# Nanobody variants against an AbrB/MazE/SpoVT family protein

The target is an AbrB/MazE/SpoVT family DNA-binding domain-containing protein from Actinomycetota.

Target sequence: MKANRAFRLLVAREGRGPAIFAPRDRLDRVEVVEIDSGESVLFWDLPPREARRLANALREDMALMEAADFLDAWRSAQE

Starting nanobody, numbered sequentially along the chain: EVQLVESGGGLVQPGGSLTLSCAASGFTFSTVDMAWYRQAPGKKRELVAGIDIGDSTNYDDSVKGRFTISRDNAKNSVYLQMNSLRAEDTAVYYCARALLLEGGIIVNVWGQGTLVTVSS

In silico complex, binder last:
């Protein structure tokens, strides 16, 4: 089963930082969620441009890789 | 299968040169950042050099002027030219698929490693 059949990629604006004072402190959450359970299996909090780059890389691997191989590769990257 | 395979390691005298190669497969090579890391015995794995999709390069200070990273998208390969080798360059060298971010590097695929020994 390809990873994009087992997981869904979510990108949410707003991880951290007051919107009022320091816009460059703002973080987006990039999250991978298992479709069947709703469980969050991977996440990162990154500045918006970097979050977009990470989300694009995840999306490409989710289309290419089997679900288990995708998790093995990206779980180690989270550390 | 996503895979990175390093080659070109070996035994070399101080002051010598080696070229490491890394063959990539199972993904679109031209759209990812790549890096070389190394790990000496008893030490942490450390960044040596990185190269982004635009061929912009980055080096650890200890190898600047001596090592050159390059990529060849037609061959799905990344290279590390190592010149003026020193004993302290002795390590296992790892090819890595990465995201070269301003705040750090996320490595998402590692190769198996190739041993470089610099010995008088």
């Amino acid at each position: 089963m390809k990873a994009n059949r087992a997981f869904r990629l979510l990108v949410a604006r707003e991880g951290r930082g007051p919107a009022i004072f320091a816009p460059r402190d703002r973080l987006d959450r990039v999250e991978v969620v298992e479709i069947d359970s709703g469980e969050s299996v991977l996440f990162w909090d990154l500045p918006p441009r970097e979050a977009r780059r990470l989300a694009n890389a995840l999306r490409e691997d989710m289309a290419l890789m089997e679900a288990a191989d995708f998790l093995d590769a990206w779980r180690s990257a989270q550390e | 299968e996503v895979q990175l395979v390093e080659s070109g390691g070996g035994l070399v005298q101080p002051g010598g040169s080696l070229t490491l190669s890394c063959a990539a497969s199972g993904f679109t090579f031209s759209t990812v950042d790549m890096a070389w890391y190394r790990q000496a015995p008893g030490k942490k794995r450390e960044l040596v050099a990185g190269i982004d999709i635009g061929d912009s390069t980055n080096y650890d200070d200890s190898v600047k002027g001596r090592f050159t990273i390059s990529r060849d998208n037609a061959k799905n390969s990344v290279y590390l030219q190592m010149n003026s080798l020193r004993a302290e360059d002795t390590a296992v060298y790892y090819c890595a698929r990465a995201l070269l971010l301003e705040g750090g590097i996320i490595v998402n695929v590692w190769g198996q490693g190739t041993l470089v020994t610099v010995s008088s």

All structures and binding outcomes described here are computed, not measured.

## CDR3 and the target's helices

The first mutant changes binder glutamate 102 to serine, with the starting nanobody as the reference (the best design so far). Glu102 makes a backbone hydrogen bond to target Glu50, bringing two negative charges close together. After the edit, the binder is predicted to bind about as before. Ser102 removes the like-charge pairing and adds a hydrogen bond to Glu50, but binder Leu99 loses contact with target Arg53, which may offset the benefit.

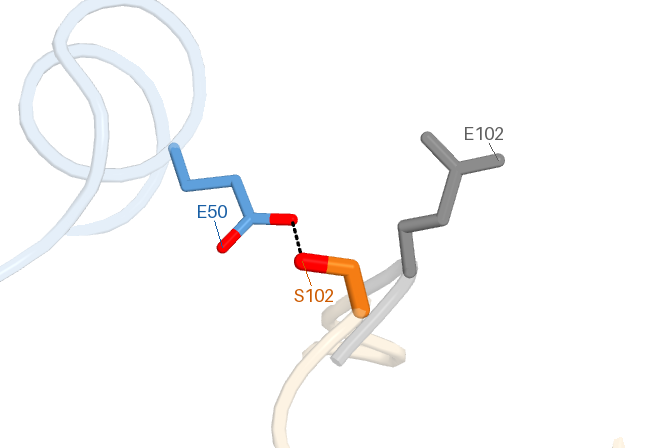
Glutamate 102 to serine beside target Glu50, with the old side chain gray, the new one orange and target residues blue. Dashes in these pictures mark polar contacts in a single prediction; some don't hold up in repeat predictions, and the text doesn't count them.

Arginine 97 to histidine replaces the binder's salt-bridge partner for target Asp61. Predicted binding is weakened relative to the reference. The mutant cannot be placed reliably on the target; histidine, shorter and mostly neutral, probably cannot maintain the bridge.

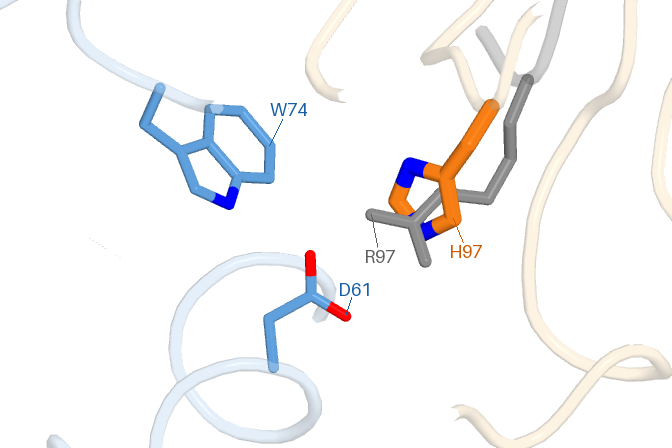
Arginine 97 to histidine, with target Asp61 and Trp74.

Arginine 97 to isoleucine substitutes a branched hydrocarbon at the same salt bridge. Modelled binding moves sharply downward. No dependable pose emerges, and the likely cause is that isoleucine offers target Asp61 neither a charge nor a side-chain hydrogen bond.

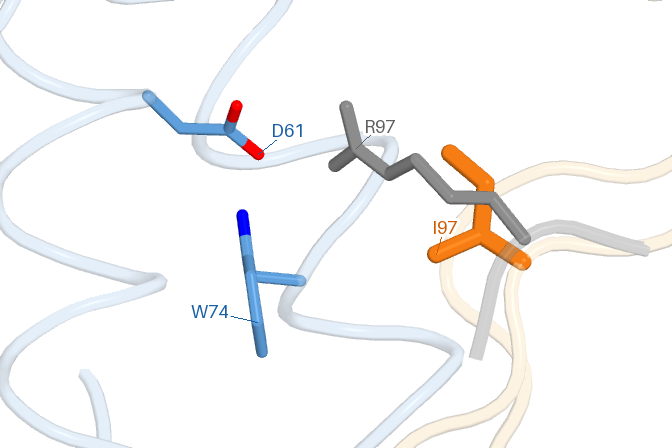
Arginine 97 to isoleucine, superimposed on the reference pose, with target Asp61 and Trp74.

Isoleucine 106 to tryptophan enlarges a side chain that rests against target Leu54. After this edit, the binder is expected to bind more loosely. Its placement is uncertain, but the indole may be too bulky for the available space.

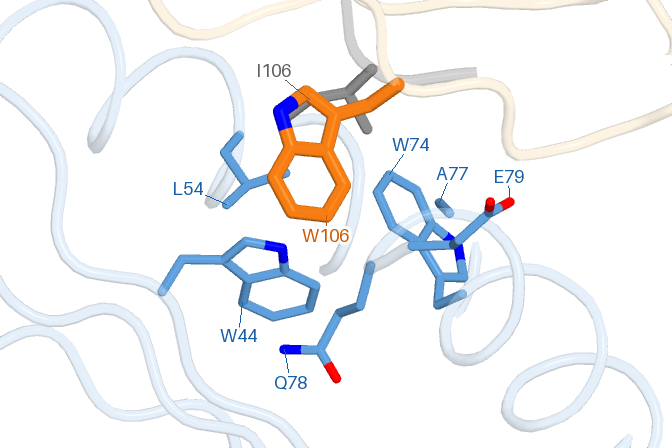
Isoleucine 106 to tryptophan, with target residues including Trp44, Leu54 and Trp74.

## CDR1 and CDR3 around target Glu60, Arg53 and Trp74

Threonine 31 to valine removes a hydroxyl from a CDR1 residue that only grazes target Glu60. The binding prediction is essentially unchanged, and the starting design remains the reference. Val31 is equally peripheral, suggesting that the hydroxyl contributes little, although binder Leu99 loses its packing against target Arg53.

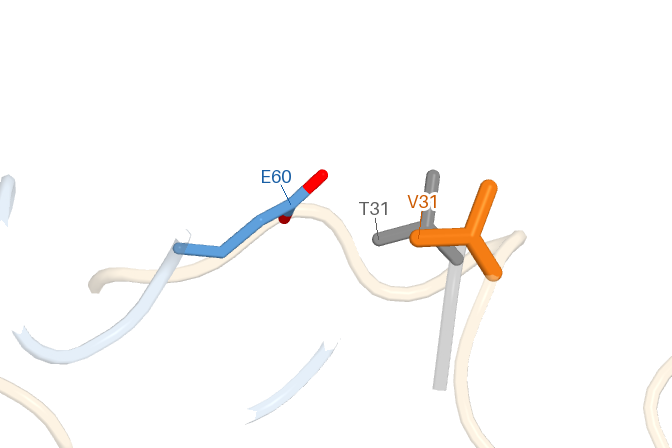
Threonine 31 to valine, with target Glu60.

The next mutant combines leucine 100 to phenylalanine with glutamate 102 to serine. The original residues make backbone hydrogen bonds to target Arg53 and Glu50, respectively. Computed binding moves upward, and this mutant becomes the reference. Both backbone bonds persist, Ser102 adds a hydrogen bond to Glu50, and binder Thr28 gains one to target Glu60. Because the serine alone is neutral, Phe100 appears to contribute, by itself or together with Ser102, although its own contacts do not show how.

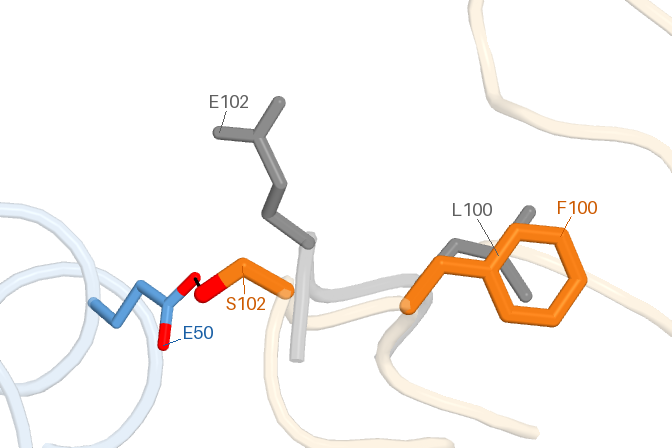
Leucine 100 to phenylalanine and glutamate 102 to serine, with target Glu50.

Asparagine 108 to serine shortens a CDR3 side chain lying against target Trp74. After the edit, the binder is predicted to bind more tightly, and Ser108 is carried forward. The contact with Trp74 remains. A smaller polar group may fit more comfortably beside the ring, but no new contact explains the gain.

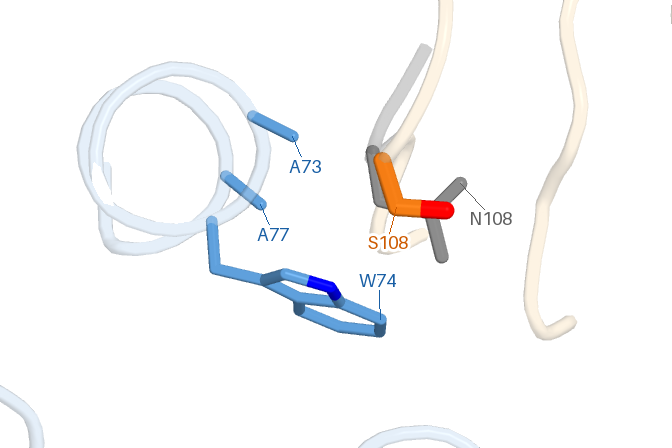
Asparagine 108 to serine, with target Ala73, Trp74 and Ala77.

Leucine 101 to phenylalanine alters a residue packed against target Leu46 and Glu50. Predicted binding is improved, and the edit joins the reference. Phe101 keeps both contacts and also reaches target Arg53 and Leu54. Its broad ring probably covers more of the surface formed by the two leucines and the aliphatic parts of the charged residues.

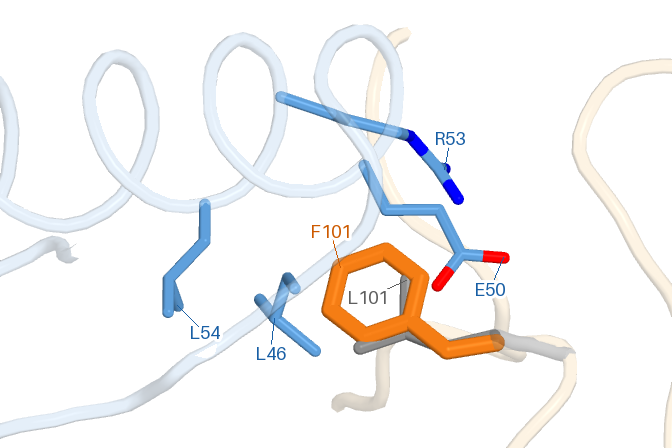
Leucine 101 to phenylalanine, with target Leu46, Glu50, Arg53 and Leu54.

## The charged surface from target Arg53 to Asp61

Valine 32 to glutamate puts a charge at a CDR1 position in marginal contact with target Arg53. Per the model, binding moves downward. Glu32 lies near target Glu60, so repulsion is a plausible cause. A backbone hydrogen bond to Arg53 also shifts from binder Thr31 to binder Phe100.

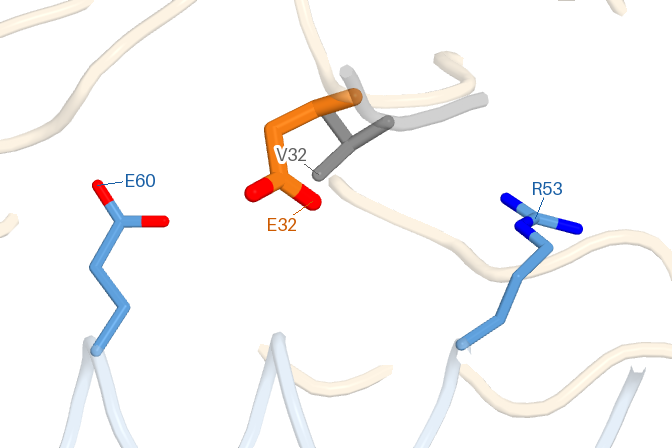
Valine 32 to glutamate, with target Arg53 and Glu60.

Threonine 28 to asparagine replaces a residue that hydrogen-bonds to target Glu60 through both backbone and side chain. The binder is expected to bind much as before, and the reference is retained. Asn28 keeps only the backbone bond, suggesting that the side-chain bond is dispensable when the replacement is polar.

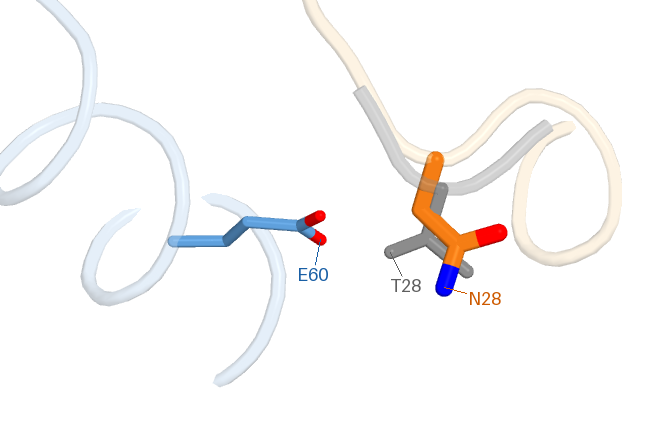
Threonine 28 to asparagine, with target Glu60.

Isoleucine 53 to glutamate is paired with serine 108 to glycine. Binder Ile53, in CDR2, brushes target Arg53, while binder Ser108 contacts target Trp74. Predicted binding is greatly weakened relative to the reference. The complex has no well-defined arrangement. An ill-placed charge or a more flexible CDR3 could be responsible, but the two effects cannot be separated.

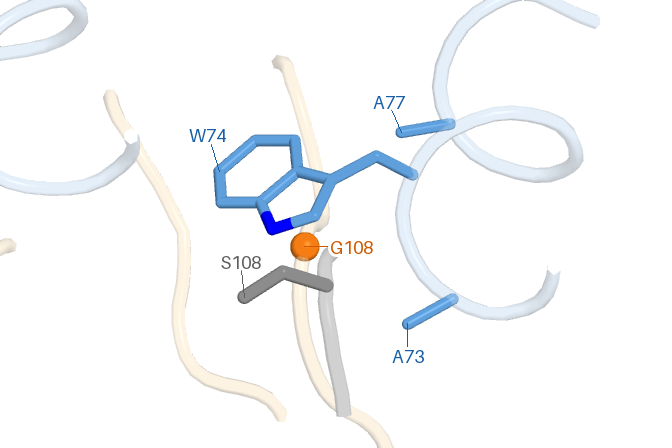
Serine 108 to glycine, with target Ala73, Trp74 and Ala77.

Aspartate 33 to asparagine neutralizes the CDR1 residue that forms a salt bridge with target Arg53. Modelled binding falls steeply. Asn33 hardly reaches Arg53, and binder Thr28 loses its hydrogen bonds to target Glu60. The backbone bond to Arg53 again passes from binder Thr31 to Phe100. Since asparagine is nearly the same size as aspartate, the charge is probably what holds this loop against the target.

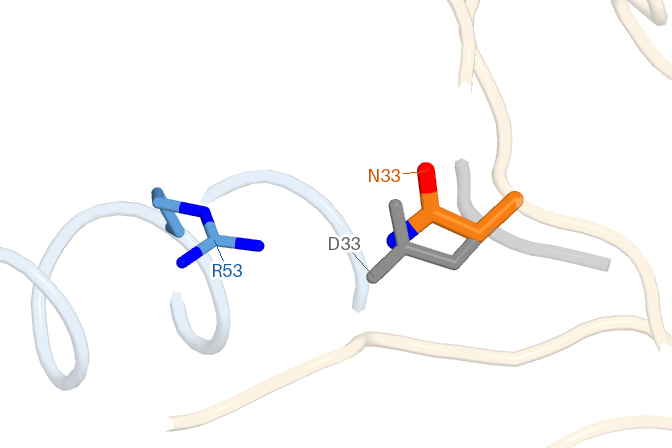
Aspartate 33 to asparagine, with target Arg53.

Glycine 26 to tyrosine is combined with aspartate 33 to glutamine. Gly26 sits at the edge of target Leu64, and Asp33 pairs with target Arg53. After these edits, the binder is predicted to bind far more loosely. No reliable pose is obtained. Loss of the salt bridge would be consistent with the preceding mutant, although the bulky tyrosine may also contribute.

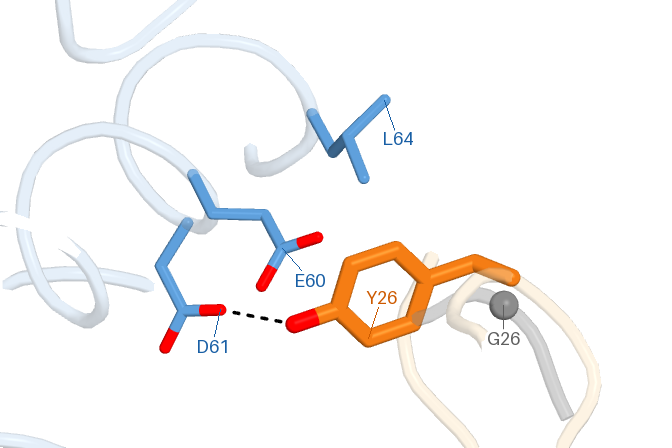
Glycine 26 to tyrosine, with target Glu60, Asp61 and Leu64.

Phenylalanine 27 to asparagine removes a CDR1 ring that only lightly contacts target Glu60 and Leu64. The binding prediction is much weaker than for the reference. Asn27 lies against Glu60 and hydrogen-bonds to target Asp61, but binder Thr28 loses its bonds to Glu60 and binder Leu99 its packing against target Arg53. Phe27 may therefore support the shape of the loop, a role that new polar contacts would not replace.

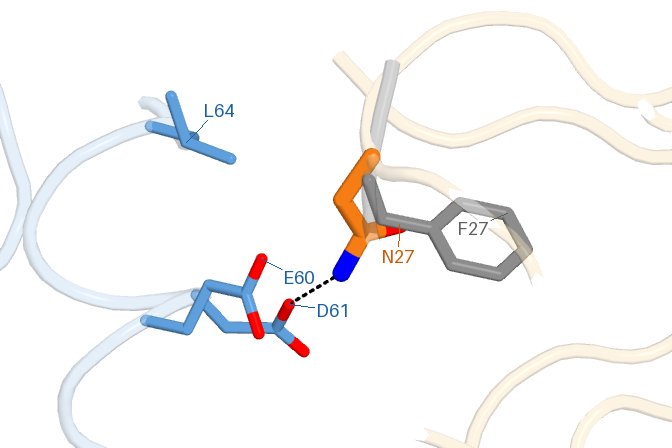
Phenylalanine 27 to asparagine, with target Glu60, Asp61 and Leu64.

## The target Trp74 patch and the CDR1 edge

Isoleucine 106 to valine trims a side chain that now touches both Leu54 and Trp74 of the target. Computed binding moves neither up nor down to any clear degree, and Ile106 stays in the reference. Val106 loses the Leu54 contact but keeps the one with Trp74, which appears to be sufficient.

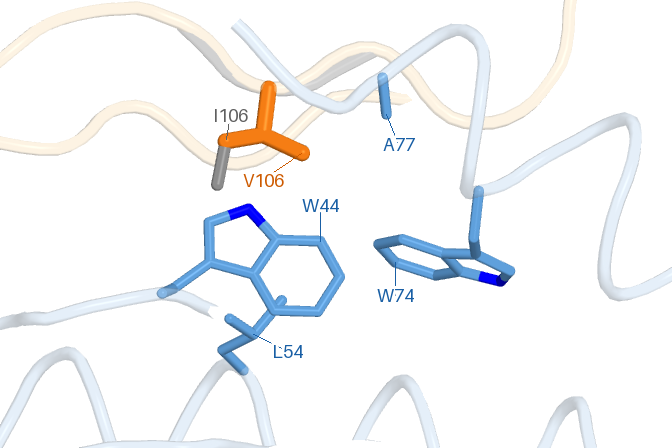
Isoleucine 106 to valine, with target Trp44, Leu54, Trp74 and Ala77.

Glycine 26 to lysine accompanies arginine 97 to asparagine, altering the marginal contact with target Leu64 and the salt bridge with target Asp61. The binder is expected to bind much more loosely. Its position on the target is unresolved. The result agrees with the other Arg97 replacements, though an effect of Lys26 cannot be excluded.

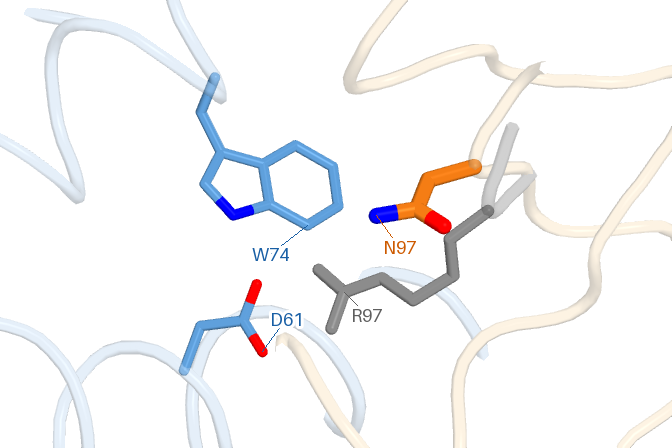
Arginine 97 to asparagine, with target Asp61 and Trp74.

Aspartate 33 to tryptophan is made together with isoleucine 106 to tryptophan. Asp33 pairs with target Arg53, and Ile106 rests on target Leu54 and Trp74. Predicted binding is severely weakened. The new contacts cannot be assigned with confidence, but the mutant combines two likely liabilities: a missing charge at position 33 and excess bulk at position 106.

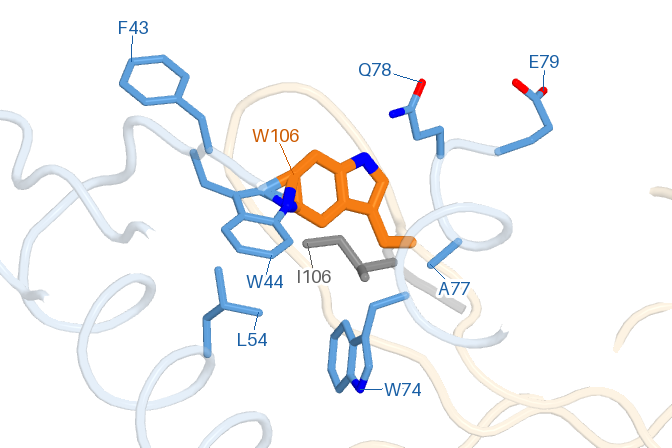
Isoleucine 106 to tryptophan, with target residues including Phe43, Trp44, Leu54 and Trp74.

Threonine 28 to leucine is paired with valine 107 to isoleucine. Thr28 hydrogen-bonds to target Glu60, whereas Val107 skims target Ala73 and Ala77. Per the model, binding moves downward. Leu28 keeps the backbone bond but exchanges the side-chain bond for packing, and Ile107 remains peripheral. A hydrocarbon may suit the neighboring carboxylate less well than threonine or asparagine does, but neither edit is tested alone.

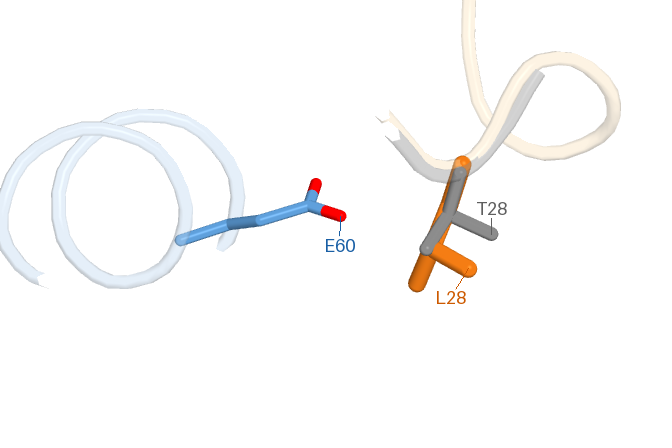
Threonine 28 to leucine, with target Glu60.

## The whole interface

The best design carries leucine 100 to phenylalanine, leucine 101 to phenylalanine, glutamate 102 to serine and asparagine 108 to serine. Its predicted binding is far better than that of the starting nanobody, and its interface is modelled with moderate confidence.

Final sequence: EVQLVESGGGLVQPGGSLTLSCAASGFTFSTVDMAWYRQAPGKKRELVAGIDIGDSTNYDDSVKGRFTISRDNAKNSVYLQMNSLRAEDTAVYYCARALFFSGGIIVSVWGQGTLVTVSS

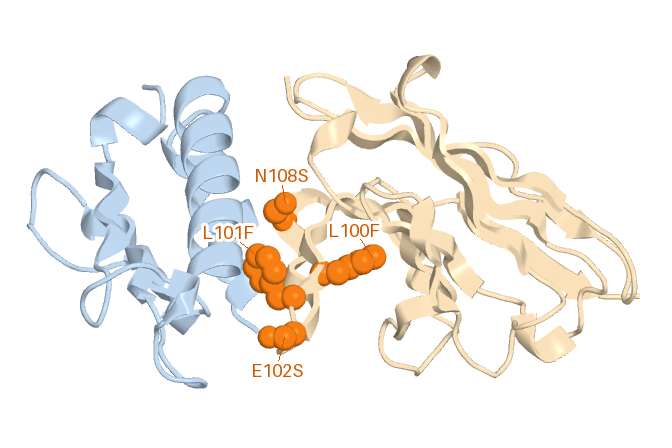
The final complex, with the target pale blue, the binder pale orange and side chains that differ from the start shown as orange spheres.

The predictions favor a binder anchored by two salt bridges, from binder Asp33 to target Arg53 and from binder Arg97 to target Asp61. They also favor hydrophobic CDR3 packing, with Leu99 against target Arg53 and Leu54, an aromatic ring at 101 spanning target Leu46 and Leu54, and isoleucine or valine at 106 against target Trp74. Serine is preferred to asparagine at binder position 108, and Phe100 with Ser102 is favored as a pair. In CDR1, the predictions support keeping Phe27 and a polar residue at 28, whose backbone bonds to target Glu60.

They disfavor removing either anchoring charge, placing tryptophan at binder position 106, introducing an acid at 32 near target Glu60, or replacing the ring at 27 with asparagine, even though that ring makes little direct contact with the target.